# Varying an antibody interface against a Streptomyces DUF2283 protein

The target is a DUF2283 domain-containing protein from Streptomyces. The site spans several strands and their neighboring loops, where acidic side chains lie among aromatic and aliphatic ones.

Target sequence, possibly one domain of the protein: MHIDYDRENDTAYVSLVAHVADGAAVRQIPVDGVGADAEVFLDVDASGRLLGIEVIGAGGALPVEVLEQASTG

Starting antibody Fv: VH: EVQLVQSGAEVKKPGASVKVSCKASGYTSTIQRIHWVRQAPGQGLEWIGGIREKYGNTIYRRKFQGRVTMTADTSTSTVYMELSSLRSEDTAVYYCARRRNRALGYWGQGTLVTVSS VL: DVQVTQSPSSLSASVGDRVTITCRSSQSLVLRPDKNRLSWYLHKPGKAPQLLIYEASKRASGVPDRFSGSGSGTDFTLTISSLQPEDFATYYCMQLMEIEYTFGQGTKVEIK

Backbone model:
């Protein structure tokens, strides 16, 4: 499991797997109720398993200590 | 400033494959998805899919599943879209694009792919 | 799947005219208040599409204030308050709520 934070665009990505097969993600599910101004999306494979989490507006959605420990990139 | 520069025009026969490149320069966020959008003559814009450069993970529009492959080369900040089993209806201008302001705000110049028998 | 439909498909107008284009979504594009997942683009032959409006009503950087967007939920409008020569183009709405992302069929604005 790995988290990257793009400070300049205030976007984080949580990858739950090290490698994703080509075309494995078939759906992106929007989630409400996280942070005041964030957009959260779940990347999901064909069997409905979670592959990753995209967080736009991450500064208001994730704990500061999580963002500080994230890879920049 | 972000710029997306695409490879040049291509002419292909039905059944062949085409691989279009999109090189990012300026600010380079590798975790944001690069999207591919096309426009066939006389048609509107059509989203094809996208790839996150850092992870190489892809998502494809269902109608292209099985014919499209997107890859990334992080050493050159370049993503690729390959479309196989080409048909005449795949003739289009292909664009790469990236989010700006939570919408597609950065666009490549477009690559014309012509499929003719 | 979420579908978006534009009206009209084309229109003829003169420089200085007020132009209104509508976009209707098959599903709500609002996950939370003030976060409509709809964008508007301008597209001319031989050029890349240009983002005009994001989140239904916000102008992208560098876009003239004669362009405005409005609406919420399923019904959206792009307005050009005083059409200029450079505004003759095809306009697209696009929903970014759910994959697959989808564009409207386009509205061609032609010189009268």
């Amino acid at each position: 499991m790995h988290i990257d934070y793009d400070r300049e665009n205030d976007t984080a990505y949580v990858s739950l797997v090290a490698h994703v097969a080509d075309g494995a993600a078939v759906r992106q599910i929007p989630v409400d109720g996280v942070g005041a101004d964030a957009e959260v999306f779940l990347d999901v494979d064909a069997s409905g398993r979670l592959l990753g989490i995209e967080v736009i507006g991450a500064g208001g959605a994730l704990p500061v200590e999580v963002l500080e420990q994230a890879s920049t990139g | 400033e972000v710029q997306l520069v695409q490879s040049g025009a291509e002419v292909k026969k039905p059944g062949a494959s085409v691989k279009v490149s999109c090189k990012a320069s300026g600010y380079t966020s590798t975790i944001q998805r690069i999207h591919w959008v096309r426009q066939a003559p006389g048609q509107g814009l059509e989203w094809i899919g996208g790839i996150r450069e850092k992870y190489g993970n892809t998502i494809y529009r269902r109608k292209f599943q099985g014919r499209v492959t997107m890859t990334a080369d992080t050493s050159t900040s370049t993503v690729y879209m390959e479309l196989s089993s080409l048909r005449s209806e795949d003739t289009a201008v292909y664009y790469c694009a990236r989010r700006r302001n939570r919408a597609l705000g950065y666009w490549g110049q477009g690559t014309l792919v012509t499929v003719s028998s | 799947d979420v579908q978006v439909t534009q009206s009209p498909s084309s229109l003829s107008a003169s420089v200085g005219d007020r132009v209104t284009i509508t976009c209707r979504s098959s599903q709500s594009l609002v996950l939370r208040p003030d976060k409509n997942r709809l964008s508007w683009y301008l597209h001319k032959p031989g050029k890349a599409p240009q983002l005009l409006i994001y989140e239904a009503s916000k102008r992208a950087s560098g876009v003239p204030d004669r362009f405005s967007g409005s609406g919420s939920g399923t019904d959206f409008t792009l307005t050009i308050s005083s059409l200029q020569p450079e505004d003759f183009a095809t306009y697209y709405c696009m929903q970014l709520m759910e994959i697959e992302y989808t564009f409207g069929q386009g509205t061609k604005v032609e010189i009268k």

The structures here are modeled, so read every effect on binding as a prediction, not a measurement. Numbering is sequential along each chain. Antibody residues carry a VH or VL label, and unlabeled residues belong to the target. Each candidate is compared with the parent sequence, meaning the best design up to that point.

## The strands and acidic loops facing CDR-H1 and CDR-L1

Candidate 1 combines VH T30R, VH Y55F and VL R32G. VH Thr30 hydrogen-bonds to the Gly73 backbone, and VH Tyr55 bonds to Asp4 while resting against Tyr13 and Ser15. VL Arg32 forms a salt bridge with Asp32 and bonds to the backbone from Val34 to Ala36.

The calculation finds little difference, and the parent sequence stays. VH Arg30 grazes Gly73, VH Phe55 keeps only Tyr13, and VL Gly32 bonds to Asp32 through its backbone. The lost polar contacts appear either dispensable or offset.

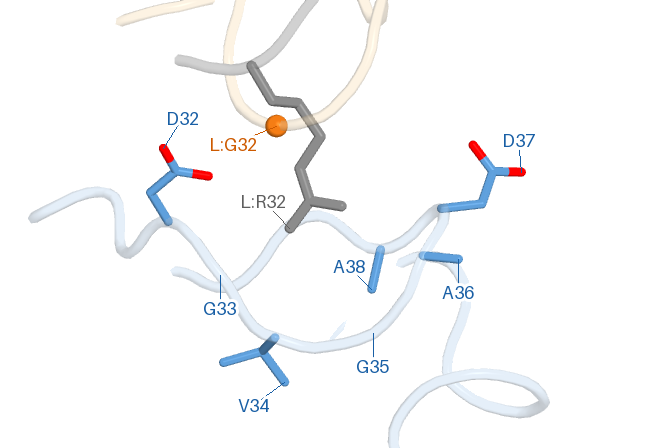
VL R32G beside target Asp32 through Ala38, with the old side chain gray, the new residue orange and the target blue. In every panel, a dashed line is a polar contact in that particular model; the description keeps to bonds found in a majority of the models.

Candidate 2 carries VH R99K, VH R102Y and VL R32L. In CDR-H3, VH Arg99 brushes Ile56, while VH Arg102 pairs with Glu39, touches Ile56 and bonds to the Asp37 backbone. VL Arg32 holds the Asp32 loop.

The result is a predicted loss. VH Lys99 grazes Glu54, VH Tyr102 hydrogen-bonds to Glu39, and VL Leu32 lies along Asp37 to Glu39. Removing two positive charges from this acidic region may be the cost.

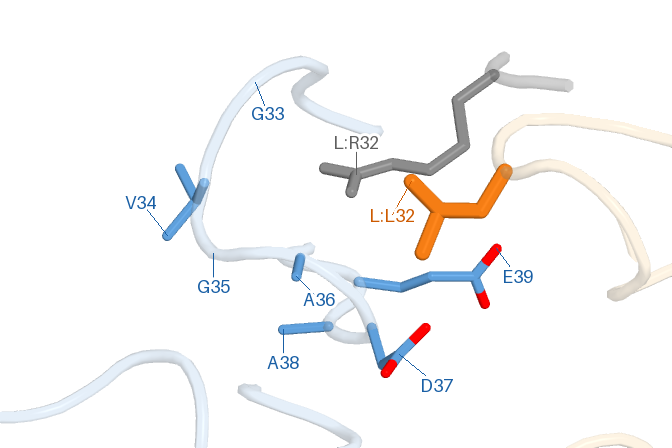
VL R32L beside the target stretch from Gly33 to Glu39.

Candidate 3 makes the changes VH I31L, VL R32G and VL R37Y. VH Ile31, in CDR-H1, sits against Asp4, Asp6 and Ala12. In CDR-L1, VL Arg32 pairs with Asp32 and VL Arg37 with Glu39.

This set is computed to be favorable and becomes the parent sequence. VH Leu31 contacts Asp4, Tyr5, Thr11 and Ala12, and neighboring VH Gln32 gains a hydrogen bond to Thr11. VL Tyr37 bonds to Glu39 and leans on Phe41, while the VL Gly32 backbone meets Asp32. A closer fit to the strands may be responsible, though no single change can take the credit.

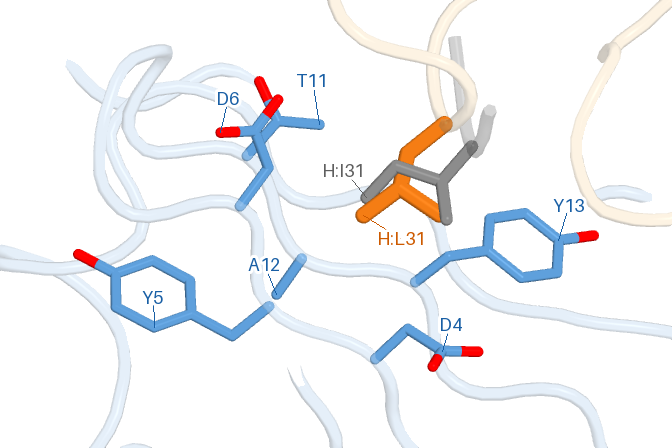
VH I31L among target Asp4, Tyr5, Asp6, Thr11, Ala12 and Tyr13.

Candidate 4 pairs VH N57D with VL L31M. VH Asn57, in CDR-H2, bonds to Tyr13 and touches Val20, and VL Leu31 rests on Pro30 and Asp32.

The calculation favors the pair, and both changes are carried forward. VL Met31 adds contact with Val31. VH Asp57 keeps Val20, but loses the Tyr13 bond and brings a negative charge near Asp43, so the contacts do not readily explain the gain.

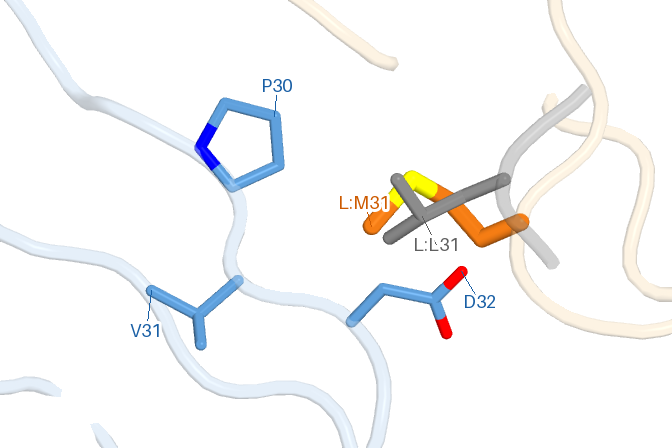
VL L31M against target Pro30, Val31 and Asp32.

## Packing around Tyr13 and Ala25

Candidate 5 introduces VH L31M, VH I59T and VH R102Y. VH Leu31 occupies the patch around Tyr5 and Ala12, and VH Ile59 covers Ala25, Val26 and Arg27. VH Arg102 now pairs with Asp37 and lies against Glu39.

A large predicted loss follows, and the antibody shifts on the target. VH Met31 reaches Tyr13, VH Thr59 barely reaches Gly23 and Ala25, and VH Tyr102 moves to Pro30 and Phe41. Reduced hydrophobic cover and the missing Asp37 salt bridge are both plausible causes.

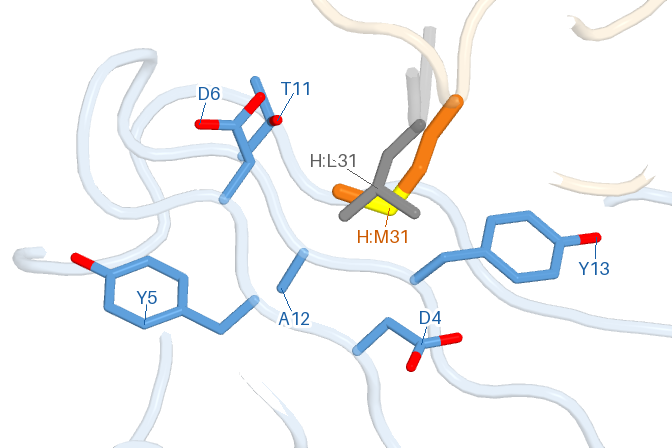
VH L31M with target Asp4 to Asp6 and Thr11 to Tyr13.

Candidate 6 contains VH L31I, VH Y55F and VL M31L. VH Leu31 sits by Tyr5 and Ala12, VH Tyr55 bonds to Asp4 and Ser15, and VL Met31 spans Pro30 to Asp32.

The combination is disfavored by the calculation. VH Ile31 and VL Leu31 retain the earlier partners. VH Phe55 touches Asp4 and Tyr13 but has no hydroxyl for hydrogen bonding, and VH Arg33 loses its salt bridge to Asp43. These polar losses may matter, although VH Y55F also appears in the neutral candidate 1.

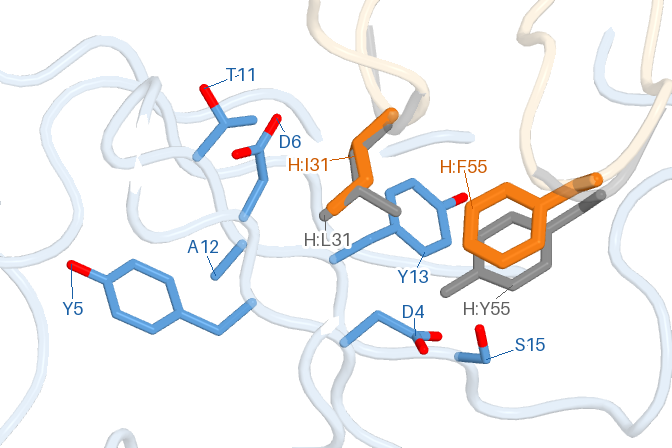
VH L31I and VH Y55F near target Asp4, Ala12, Tyr13 and Ser15.

Candidate 7 brings together VH D57L, VH T58I and VL Y37R. VH Asp57 touches Val20, VH Thr58 bonds to Asp22 and the Gly23 backbone, and VL Tyr37 engages Glu39 and Phe41.

It is computed to be unfavorable. VH Leu57 turns to Ala25 and Gln28, and VL Arg37 only skims Glu39. VH Ile58 makes a backbone bond with Ala25 but lacks a hydroxyl for Asp22, which may account for part of the loss.

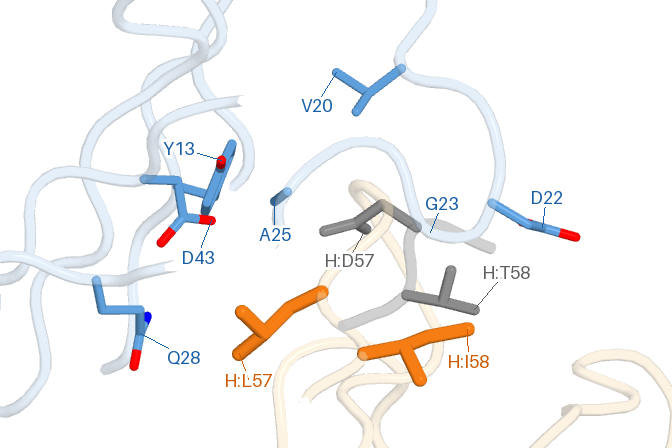
VH T58I and VH D57L near target Val20, Asp22, Gly23, Ala25 and Gln28.

## The surface around Glu39 and Phe41

Candidate 8 restores two starting residues through VL M31L and VL Y37R. VL Met31 covers Pro30 to Asp32, and VL Tyr37 bonds to Glu39 beside Phe41.

The calculation disfavors this pair. VL Arg37 forms a salt bridge with Glu39 and keeps Phe41, but VL Leu31 gives up Val31, and VL Lys35 no longer pairs with Asp37. A looser fit of CDR-L1 is one possible reading.

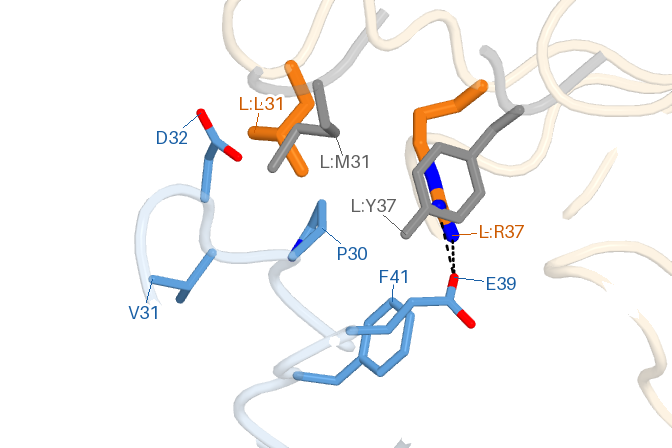
VL M31L and VL Y37R with target Pro30 to Asp32, Glu39 and Phe41.

Candidate 9 applies VH R33P and VH R102K. VH Arg33 forms a salt bridge with Asp43, and VH Arg102 holds both the side chain and backbone of Asp37.

The predicted loss is large, and the model yields no reliable bound arrangement from which to read contacts. In general terms, proline removes a charge and constrains the backbone, while lysine keeps the charge but offers fewer hydrogen-bonding options than arginine. Either could contribute.

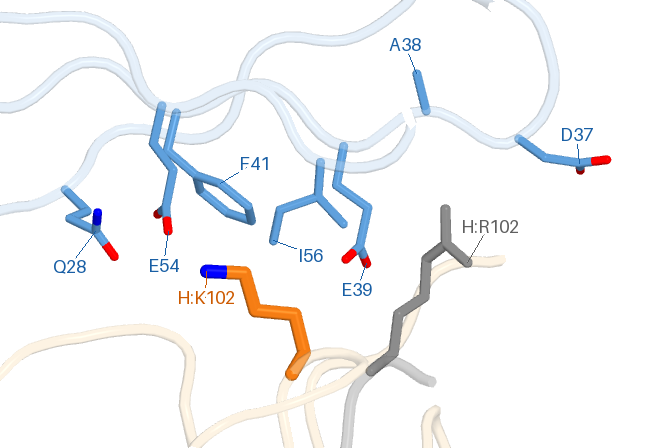
VH R102K with target Asp37, Glu39, Phe41 and Ile56.

Candidate 10 combines VL M31L, VL Y37R and VL E100P. VL Met31 again covers Pro30 to Asp32, and VL Tyr37 meets Glu39 and Phe41. VL Glu100, in CDR-L3, has no lasting contact with the target.

This is a predicted gain, and all three changes enter the parent sequence. VL Leu31 keeps Val31, VL Arg37 pairs with Glu39, and VL Lys35 switches from Asp37 to Asp32. Because candidate 8 differs only by lacking VL E100P, that change earns the credit in this background. VL Pro100 makes no persistent contact either, so it may act by stiffening the loop or by removing a negative charge from a binder that faces an acidic surface.

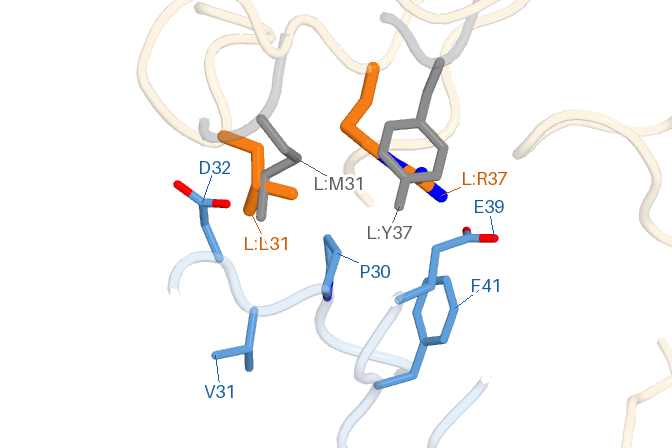
VL M31L and VL Y37R facing target Pro30, Val31, Asp32, Glu39 and Phe41.

## CDR-H2, CDR-L3 and their neighbors

Candidate 11 consists of VH K54V and VL Y101K. VH Lys54 bonds to the Gly73 backbone, and VL Tyr101 to Gln28.

The pair is computed to be strongly unfavorable. VH Val54 finds no stable partner, and VL Lys101 scarcely reaches Gln28. Losing these hydrogen bonds probably contributes, though their shares cannot be separated.

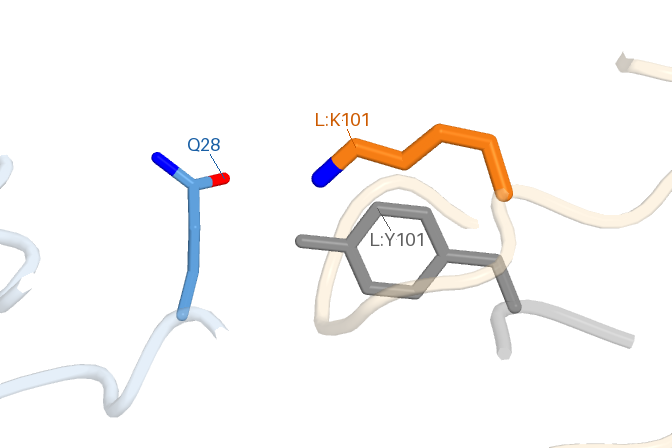
VL Y101K next to target Gln28.

Candidate 12 carries VH Q32V, VH R52I and VH I59Y. VH Gln32 bonds to Thr11 and touches Ile56. VH Arg52 bonds to Tyr13 and bridges Asp43 and Glu54, while VH Ile59 covers Ala25 to Arg27.

The calculation strongly disfavors it. VH Val32 moves to Asn9, and VH Ile52 merely rests on Tyr13. VH Tyr59 gains contacts, including a hydrogen bond to Asp43, but these seem unable to make up for the lost salt bridges and Thr11 bond.

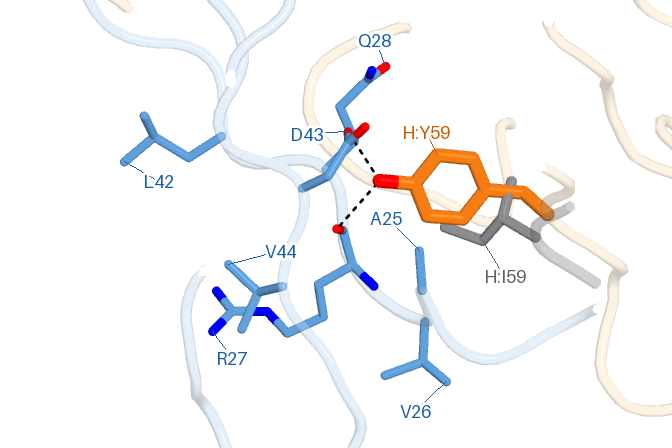
VH I59Y alongside target Ala25 to Gln28 and Asp43.

Candidate 13 makes the changes VH I59V, VH R102Y and VL L96I. VH Ile59 lies along Ala25 to Arg27, VH Arg102 pairs with Asp37, and VL Leu96 has no regular partner.

A large loss is predicted. VH Val59 retains only Ala25, VH Tyr102 settles on Glu39 and Phe41, and VL Ile96 brushes Pro30. As in candidates 2 and 5, tyrosine at VH 102 accompanies a loss, suggesting that an aromatic ring substitutes poorly for the charge there.

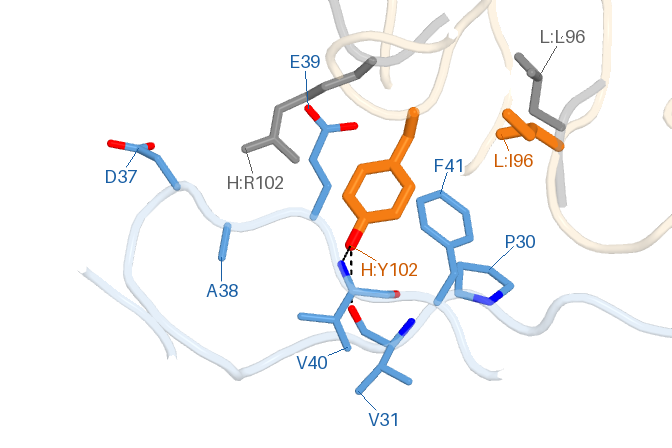
VH R102Y and VL L96I near target Pro30, Asp37, Glu39 and Phe41.

Candidate 14 joins VH K54N to VL M97V. VH Lys54 bonds to the Gly73 backbone, and VL Met97 lies against Pro30.

This too is strongly disfavored by the calculation. VH Asn54 bonds to Asp4 instead, and VL Val97 hardly meets Pro30. Both replacements are shorter, so lost reach may matter alongside the lost positive charge.

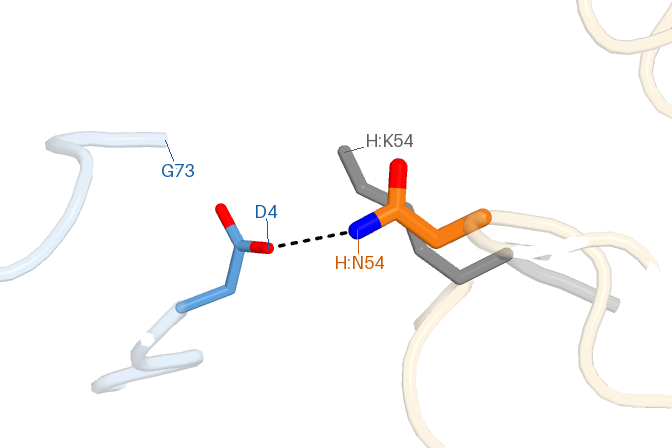
VH K54N with target Asp4 and Gly73.

Candidate 15 introduces VH Y27W, VH R52Y and VH I59M. VH Tyr27 touches Glu8, VH Arg52 engages Tyr13, Asp43 and Glu54, and VH Ile59 covers Ala25 to Arg27.

The outcome is a large predicted loss. VH Trp27 shifts to Asn9, and VH Met59 contacts Ala25 and Gln28. VH Tyr52 lies against Tyr13 and Glu54 but cannot form salt bridges, a likely cost shared with candidate 12.

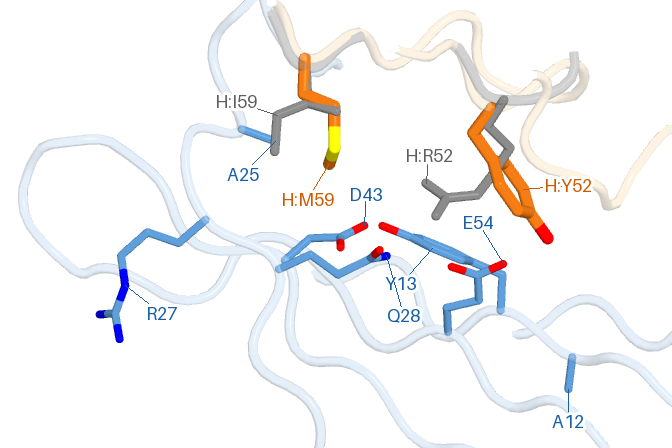
VH R52Y and VH I59M among target Tyr13, Ala25, Gln28, Asp43 and Glu54.

Candidate 16 pairs VH T58S with VL G32A. VH Thr58 bonds to Asp22 and the Gly23 backbone, while VL Gly32 just reaches Asp32.

The pair is computed to be about neutral and is not carried forward. VL Ala32 rests on Asp32, and VH Ser58 still bonds to Asp22 and Gly23. Serine preserves the hydroxyl, which probably helps explain the tolerance.

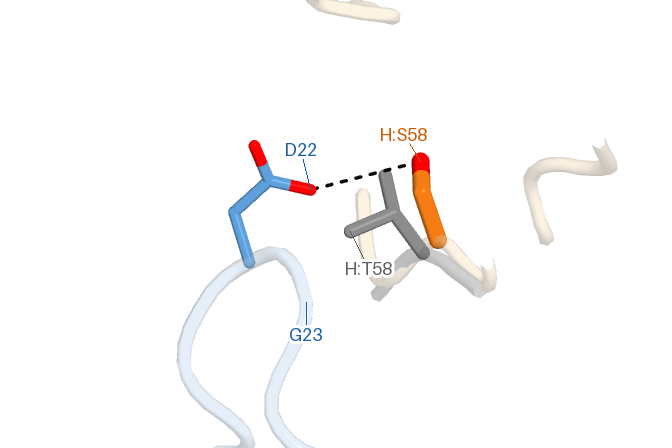
VH T58S beside target Asp22 and Gly23.

Candidate 17 contains VH K54Y, VH Y55W and VH D57Y. VH Lys54 bonds to the Gly73 backbone, VH Tyr55 bonds to Asp4 beside Tyr13, and VH Asp57 touches Val20.

These changes are computed to be strongly unfavorable. VH Tyr54 adds Asp6, VH Trp55 spreads over Thr11 to Tyr13, and VH Tyr57 bonds to Ser15. Despite the broader contact, the VH 55 hydrogen bond to Asp4 and some CDR-H1 contacts disappear, perhaps because the bulky rings crowd that neighboring loop.

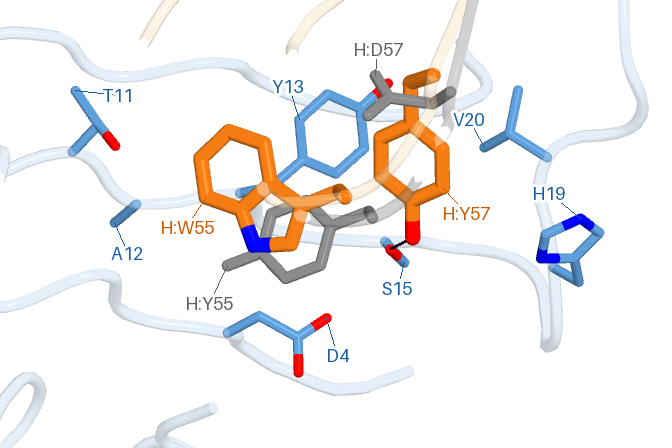
VH Y55W and VH D57Y near target Asp4, Tyr13, Ser15 and Val20, with the old binder superimposed on the new pose.

## The whole interface

Candidate 10 is the best design overall, with a large predicted gain over the start. It carries VH I31L, VH N57D, VL R32G and VL E100P, while VL Leu31 and VL Arg37 match the starting design.

Its sequence: VH: EVQLVQSGAEVKKPGASVKVSCKASGYTSTLQRIHWVRQAPGQGLEWIGGIREKYGDTIYRRKFQGRVTMTADTSTSTVYMELSSLRSEDTAVYYCARRRNRALGYWGQGTLVTVSS VL: DVQVTQSPSSLSASVGDRVTITCRSSQSLVLGPDKNRLSWYLHKPGKAPQLLIYEASKRASGVPDRFSGSGSGTDFTLTISSLQPEDFATYYCMQLMEIPYTFGQGTKVEIK

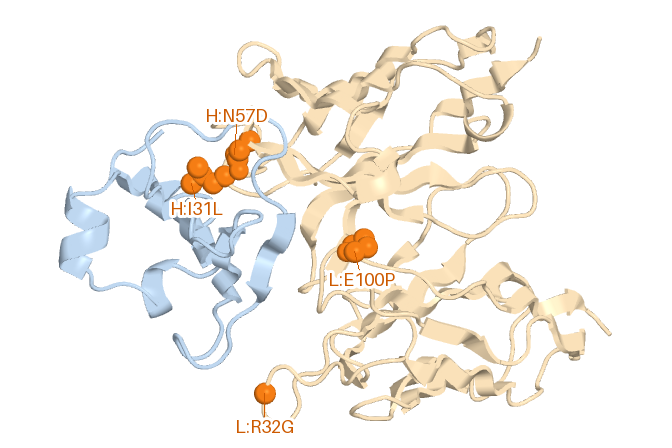
The final complex, with the target pale blue, the binder pale orange and side chains that differ from the start as orange spheres.

## What this target wants from a binder

The predictions favor positive side chains facing the target's acids: VH Arg33 at Asp43, VH Arg52 at Asp43 and Glu54, and VH Arg102 at Asp37. VH Arg99 and VL Arg37 meet Glu39, although tyrosine at VL 37 also appears in favored designs. Hydrogen bonds come from VH Lys54 at Gly73, a small hydroxyl-bearing residue at VH 58 near Asp22, and VL Tyr101 at Gln28.

Between these polar contacts, the predictions favor fitted hydrophobic side chains, with VH Leu31 by Tyr5 and Ala12, VH Ile59 along Ala25 to Arg27, and VL Met97 on Pro30. VL 32 can be small, and proline is favored over glutamate at VL 100 without any steady contact.

The calculation disfavors candidates that replace VH Arg33, VH Arg52 or VH Arg102, shorten VH Ile59 or VL Met97, or fill CDR-H2 with large aromatics. Apart from VL E100P, these preferences are inferred from changes made in groups.